The target is a nuclear transport factor 2 family protein from Undibacterium, or possibly one domain of it. The site lies on a helical face near its N terminus, together with neighbouring loops and strands.

Target sequence: MEHAEKVALIQRYLDEYQAFHLVGMLDCLHEQVHFQYIANGSVQVSTEGKDAFRQLAEGSAGLFSARQQTITDLREEGDVMHADIAFRGTLAQATPDGLQAGTEIQLQGRSEFRFQDGCILSVSEIIG

The binder is an antibody Fv, starting from: VH: EVQLVQSGAEVKKPGASVKVSCKASGYNVLSFYYHWVRQAPGQGLEWMGRIRLKSGLTNYAQKFQGRVTMTRDTSISTAYMELSRLRSDDTAVYYCAREPTPYWGQGTLVTVSS VL: QSVLTQPPSVSEAPRQRVTISCSGSSSKFGNLNIHWYQQLPGKAPKLLIYYNRYRSAGVSDRFSGSKSGTSASLAISGLQSEDEADYYCAALDSGGTGAVFGGGTKLTVL

Computed backbone of the complex, before any changes:
């Protein structure tokens, strides 16, 4: 895949994420997509395949009433696209640790993307 | 190599409809959005809408909502754009283009005259 | 009405540098990703710059893109007669419409 195609897939995936359009997100993903969420060097969530990703995404969509991942920097290294991400989300409900519904959460992180067959093959979201 | 080949030029009368095809060949052709863009003589580029070939999901520019229909046939990797209730100011070259890359069709001239 | 505004024409001498501007409303422009197309007479448009600053494959490094605040720019250095064309900025995810083009800028190399 050319660099332009990789950039476009990432941006479309994030645009669909922000719009809560799960079908559009899945259309960017390979059938055998691998997803990880990594916090403080430890894998917190891992899924294999589009069905497992869909179930995770359905479960997590209700946590926010608004969500956005903005690319602040994008760098290709080998077959991996590295994105610095500014996350902003508005909680849809209170958290167990006392944050109220309507609270805005802002986080900085990074994501790593790999590609196969014109699709995103892996997504690693990394915080901390 | 990705290639987009469009159907030939058409002459239409006001009130008719036109359907332009765009056949994609190459790798990964189903995985992307295909945009329709037109250009009237001596004028700039005007976005009409897009379709995802794989899913059939569409988005139309507000100006064309109600007159444009975008469809596809995944078995032959072909996108279609149909514009109804034609009028003389619909005379233009109609392009298909694959997002996000430099792949554009050759253009299809549609002339609307009485 | 276009959301993206470009000057209708610019001109500059051979081997010099020119910039072509693309501007929009400040409330939305910061979230747009700007792409630049070159259109030679009688030809389909050609992608030069995507997502504000990346050059398309095969495009000379004489072409560069940048974006700030309420404006984006296409810069062309070392101007050549072959650069005479119409140039369009575009945003692919503007305001729920999916895309919009600027009005275009005719470049003349004098």

Numbering is sequential along each chain. Binder residues are marked heavy or light, and unmarked ones are the target's. All structures are predicted, and the binding outcomes are computed from their interfaces, not measured. Each mutant is compared with the parent sequence, the best design so far.

Problem: Heavy S31 makes a backbone hydrogen bond with R12, heavy P100 rests on E5 and A8, and light D93 grazes D15. Could changing heavy S to N at position 31, heavy P to L at 100 and light D to N at 93 loosen the predicted grip?

Solution: Yes, the modelled grip loosens. The mutant has no reliable pose, and no single change can be blamed.

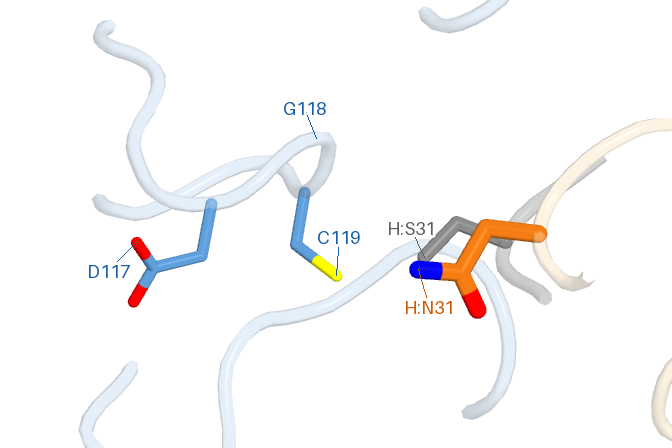
Heavy S to N at position 31 beside D117, G118 and C119, with the old side chain gray, the new one orange and target residues blue. Here and below, any dashes link polar atoms that lie close in one sampled model; the text follows the consensus of the predictions, so the two can differ.

Problem: Light Y51 covers V7, A8 and Q11, while light Y54 meets H3 and the L74 backbone. Imagine changing light Y to T at position 51, light Y to K at 54 and heavy S to K at 31. How would predicted affinity compare?

Solution: It is much lower, with the placement uncertain. Removing both rings plausibly strips away useful packing.

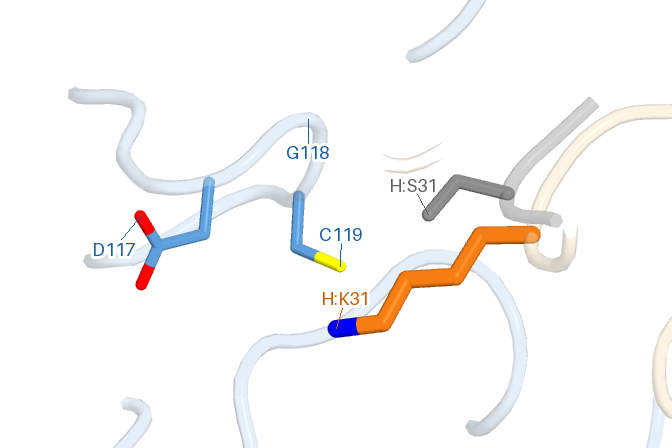
Heavy S to K at position 31, overlaid on the parent pose near D117, G118 and C119.

Problem: Heavy Y27 brushes E2 and E5, heavy F32 lies against E5, and heavy R98 salt-bridges to it. Light Y50 hydrogen-bonds to H3 and the A4 backbone, covering both and V7. What follows from heavy Y to A at position 27, F to T at 32 and R to N at 98, plus light Y to K at 50?

Solution: Predicted binding falls steeply, and no convincing complex emerges. Disturbing several partners of E5 at once may contribute.

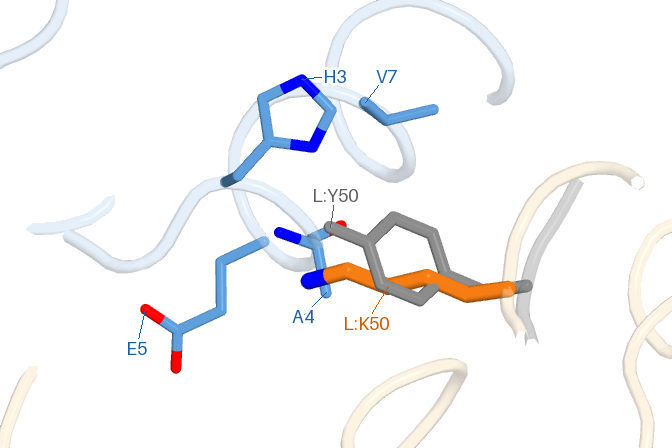
Light Y to K at position 50, overlaid on the parent pose beside H3, A4, E5 and V7.

Problem: Heavy N28 touches G118, heavy Y103 hydrogen-bonds to E2, and light N33 skims Q11. Can I order heavy N to W at position 28, F to M at 32 and Y to G at 103, plus light N to L at 33, and expect to keep binding?

Solution: No, predicted binding drops sharply and the pose is unresolved. Glycine cannot supply tyrosine's hydrogen bond, one of several possible causes.

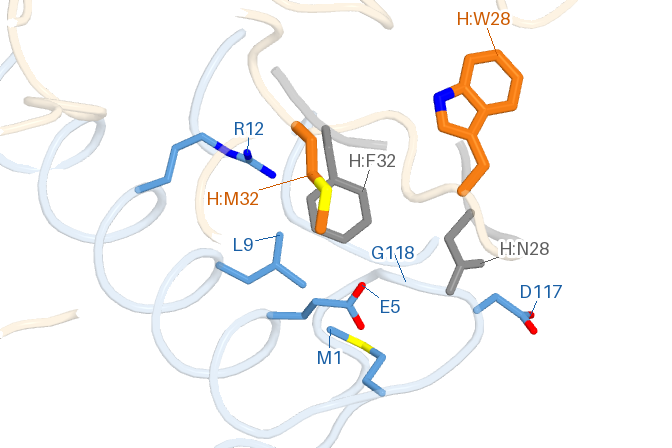
Heavy F to M at position 32 and N to W at 28, overlaid on the parent pose near M1, E5 and G118.

Problem: Heavy K54 sits near K50, another positive charge. Does heavy K to E at position 54 improve predicted binding?

Solution: No, it is modelled to bind far worse, without a dependable pose. The contacts do not explain this, though nearby D27 might repel a glutamate.

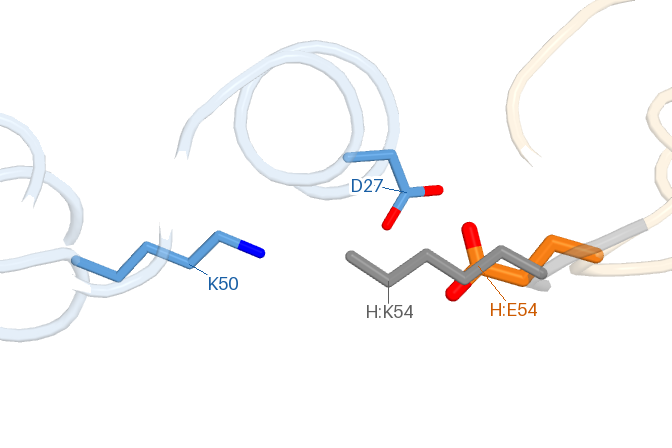
Heavy K to E at position 54, with D27 and K50.

Problem: Heavy R52 leans on D27 and hydrogen-bonds to its backbone, close to the positive R12. Could heavy R to T at position 52, F to M at 32 and R to L at 98, plus light Y to R at 54, cost some predicted grip?

Solution: Yes, the computed grip weakens and the docking is unclear. Leucine cannot form the E5 salt bridge, which may be part of the cost.

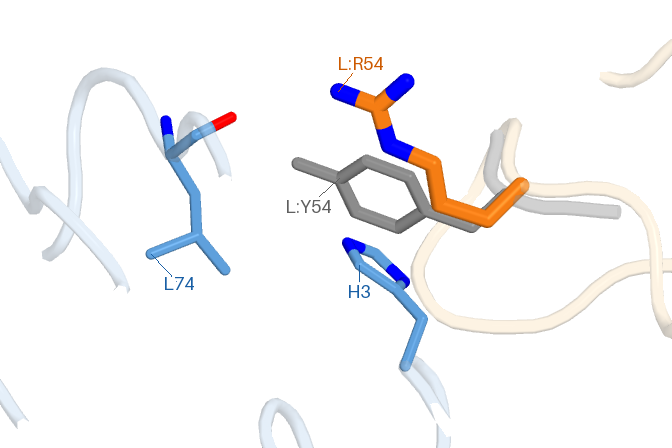
Light Y to R at position 54, overlaid on the parent pose beside H3 and L74.

Problem: Heavy Y33 lies against R12. Imagine heavy Y to I at position 33, Y to K at 27 and F to G at 32, plus light Y to R at 51. How would predicted affinity compare?

Solution: It is far lower, with no settled pose. Every change removes an aromatic ring, so lost packing is a reasonable guess.

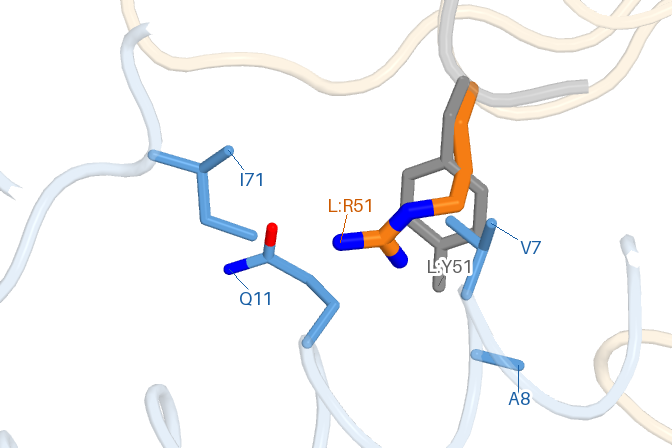
Light Y to R at position 51, overlaid on the parent pose near V7, A8, Q11 and I71.

Problem: Heavy Y33, K54 and R98 face R12, K50 and E5 respectively. What is the outcome of heavy Y to H at position 33, K to N at 54 and R to A at 98?

Solution: A large reduction in predicted binding, with no trustworthy structure. The missing salt bridge is a suspect, though it is not tested alone.

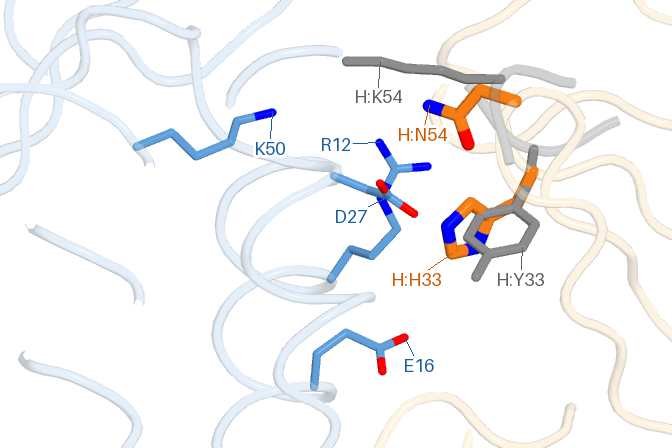
Heavy Y to H at position 33 and K to N at 54, with R12, E16, D27 and K50.

Problem: Heavy R52 sits between D27 and R12. Can I order heavy R to L at position 52 by itself and expect to keep binding?

Solution: Yes, predicted binding improves, and this mutant becomes the parent sequence. The leucine only grazes R12 and gives up the D27 contacts, while heavy S31 now rests on G118. Relieving repulsion from R12 probably outweighs the lost hydrogen bond.

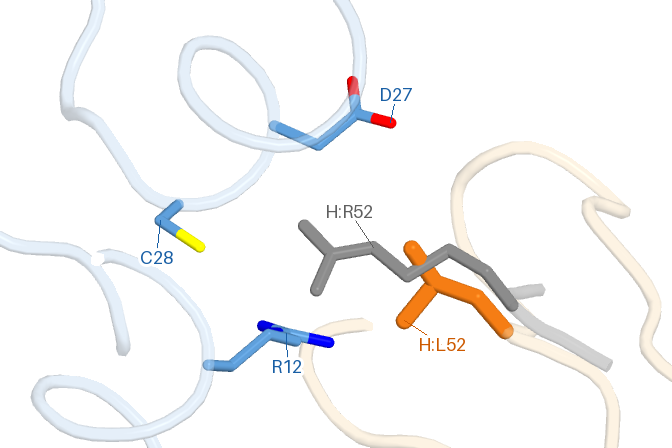
Heavy R to L at position 52, with R12, D27 and C28.

Problem: Light Y50, a framework residue, covers H3 and A4 and hydrogen-bonds to both. Does light Y to I at position 50 raise predicted binding?

Solution: No, computed binding is far worse and the pose becomes doubtful. Isoleucine is hydrophobic but has neither ring nor hydroxyl, suggesting that this spot needs flat packing, hydrogen bonding or both.

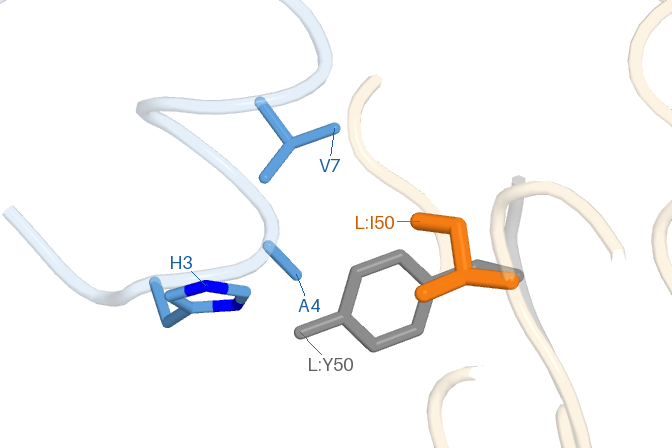
Light Y to I at position 50, overlaid on the parent pose beside H3, A4 and V7.

Problem: Heavy P100 presses on A4, E5 and A8, while heavy L57 and light G98 make no lasting contact. Could heavy P to G at position 100, heavy L to N at 57 and light G to P at 98 loosen the predicted grip?

Solution: No, the modelled grip tightens greatly, and all three carry forward. The glycine touches the helix only lightly, and the other two stay clear. However, heavy E99 gains a salt bridge to R12 and contact with A8, and heavy L52 settles on D27. A more flexible loop may let the glutamate reach, but no change is isolated.

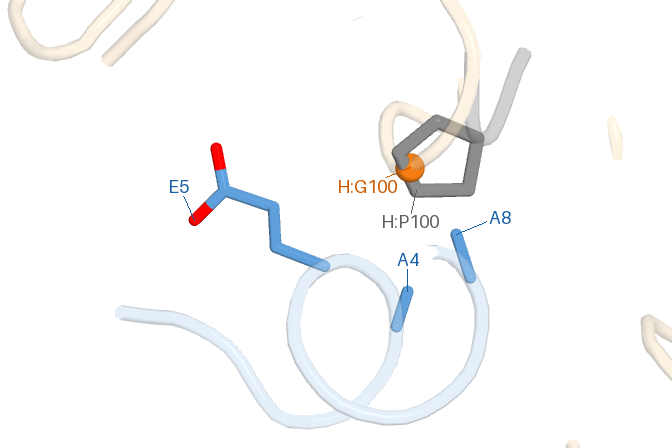
Heavy P to G at position 100, with A4, E5 and A8.

Problem: Heavy N28 now rests on G118 and hydrogen-bonds to its backbone. Imagine a mutant differing only by heavy N to G at position 28. How would predicted affinity compare?

Solution: It is lower. Glycine just skims D117 and G118, and heavy E99 trades packing on A8 for R12. The lost hydrogen bond likely matters in this parent sequence.

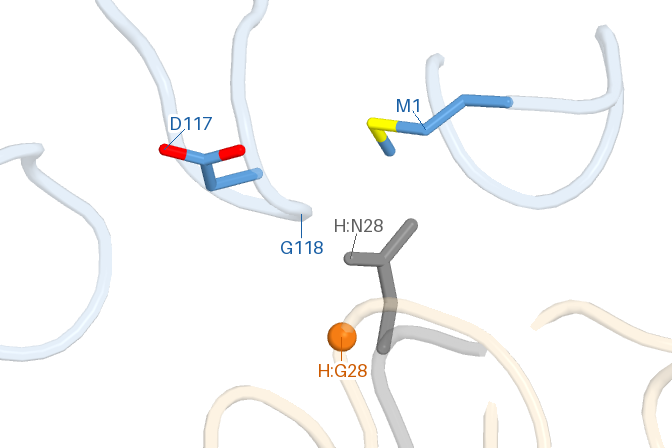
Heavy N to G at position 28, with M1, D117 and G118.

Problem: Heavy S31 meets R12 and G118, heavy E99 pairs with R12, and light Y51 covers V7, A8 and Q11. What comes of heavy S to L at position 31, heavy E to Y at 99 and light Y to F at 51?

Solution: Predicted binding is greatly reduced, and the pose shifts. Heavy L31 keeps the backbone bond to R12, but heavy Y99 finds no steady partner. Light F51 lies on V7, I71 and L74, heavy Y27 reaches D117 and G118, and heavy F32 leaves E5. Losing the R12 salt bridge may help unseat the binder.

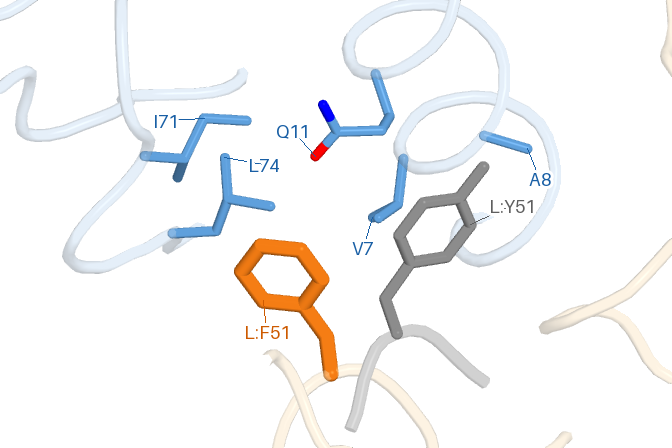
Light Y to F at position 51, with V7, A8, Q11, I71 and L74.

Problem: Heavy R98 pairs with E5, light R53 pairs with D73, and light Y54 lies on H3 and L74. Can I order heavy R to T at position 98, with light R to Y at 53 and Y to R at 54, and expect binding to hold?

Solution: No, predicted binding plunges, leaving no credible pose. The changes remove salt bridges and a ring together, so the cause is ambiguous.

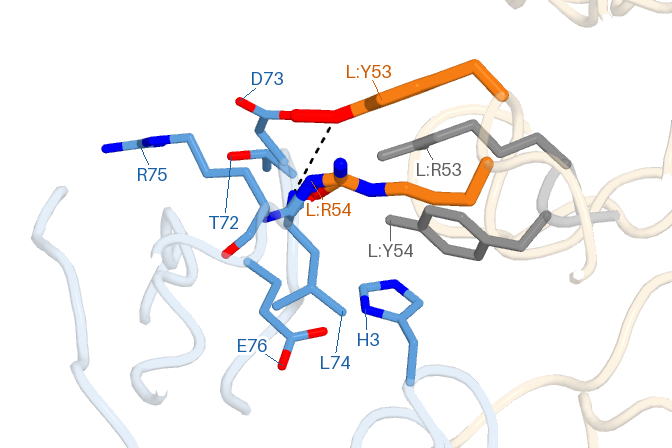
Light Y to R at position 54 and R to Y at 53, with H3, D73 and L74.

Problem: Heavy N28 bonds to G118, light N31 to Q68 and light R53 to D73, while heavy P102 has no steady partner. Do heavy N to G at position 28 and P to V at 102, with light N to R at 31 and R to N at 53, improve predicted binding?

Solution: Yes, computed binding goes up, giving a new parent sequence. Those polar bonds disappear, but heavy V102 meets E2, and heavy Y27 lies on M1 and hydrogen-bonds to E5 and the E2 backbone. This hold on the N terminus may outweigh the losses. The glycine is unfavorable alone, so context seems to matter.

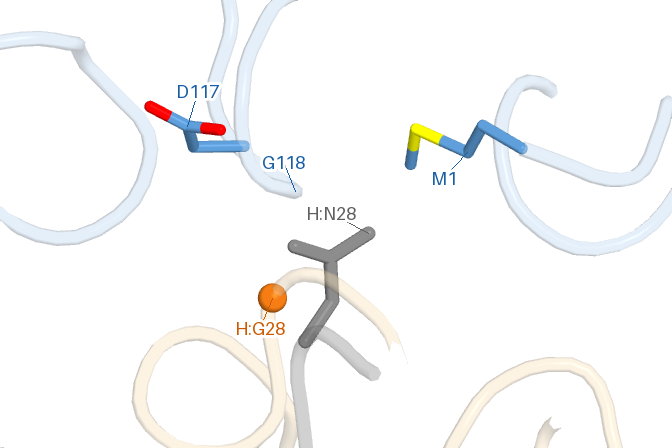
Heavy N to G at position 28, with M1, D117 and G118.

Problem: Heavy Y27, F32 and Y103 now surround M1, E2 and E5, and heavy L52 touches D27. Could heavy Y to F at position 27, F to Y at 32, L to I at 52 and Y to H at 103 cost some predicted grip?

Solution: Yes, the modelled grip loosens severely. Heavy F27 and H103 lose their predecessors' hydrogen bonds, heavy Y32 keeps M1 and G118 but leaves E5, and heavy I52 makes only glancing contact. These conservative changes probably remove the hydroxyls that hold the acidic patch.

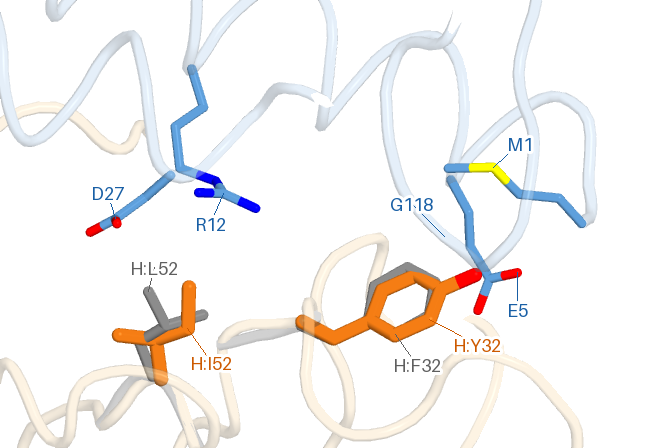
Heavy F to Y at position 32 and L to I at 52, with M1, E5, R12, D27 and G118.

Problem: Light D93 touches Q11 and the light G95 backbone bonds to D15, while heavy L30 and light G96 stand clear. Imagine heavy L to T at position 30, with light D to G at 93 and G to R at both 95 and 96. How would predicted affinity compare?

Solution: It is roughly unchanged, so the parent sequence stays. Light R95 salt-bridges to E16 and hydrogen-bonds to H21, and light R96 brushes A19. The replaced residues' contacts with Q11 and D15 vanish, so gains and losses may cancel.

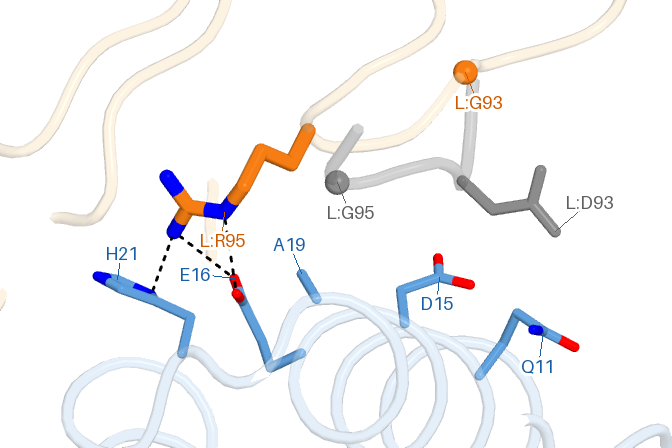
Light G to R at position 95 and D to G at 93, with Q11, D15, E16, A19 and H21.

The best design combines heavy G28, L52, N57, G100 and V102 with light R31, N53 and P98. It has a confidently modelled interface and is predicted to bind far better than the start.

Final sequence: VH: EVQLVQSGAEVKKPGASVKVSCKASGYGVLSFYYHWVRQAPGQGLEWMGRILLKSGNTNYAQKFQGRVTMTRDTSISTAYMELSRLRSDDTAVYYCAREGTVYWGQGTLVTVSS VL: QSVLTQPPSVSEAPRQRVTISCSGSSSKFGRLNIHWYQQLPGKAPKLLIYYNNYRSAGVSDRFSGSKSGTSASLAISGLQSEDEADYYCAALDSGGTPAVFGGGTKLTVL

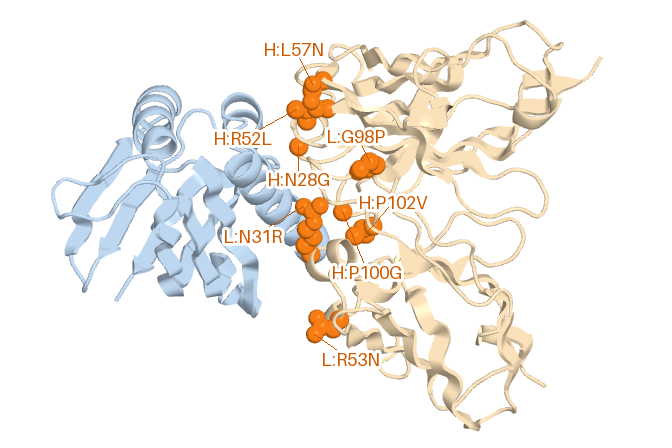
The final complex, with the target pale blue, the binder pale orange and changed side chains as orange spheres.

The predictions favor aromatic cover along the target's first helix. Light Y50 on H3, A4 and V7 has the most direct support, with light Y51 alongside and light Y54 on L74. Around M1, E2 and E5, they favor hydrogen-bonding tyrosines at heavy 27 and 103, phenylalanine at heavy 32 and a positive charge at heavy 98, although these are only tested in groups.

Near R12, they favor an acid at heavy 99, tyrosine at heavy 33 and leucine over arginine at heavy 52. Glycine at heavy 100 accompanies the largest predicted gain, while the D73 salt bridge appears dispensable. The changes to avoid are stripping rings or hydroxyls from the core contacts, crowding R12 with positive charge, and putting glutamate at heavy 54 merely because K50 is close.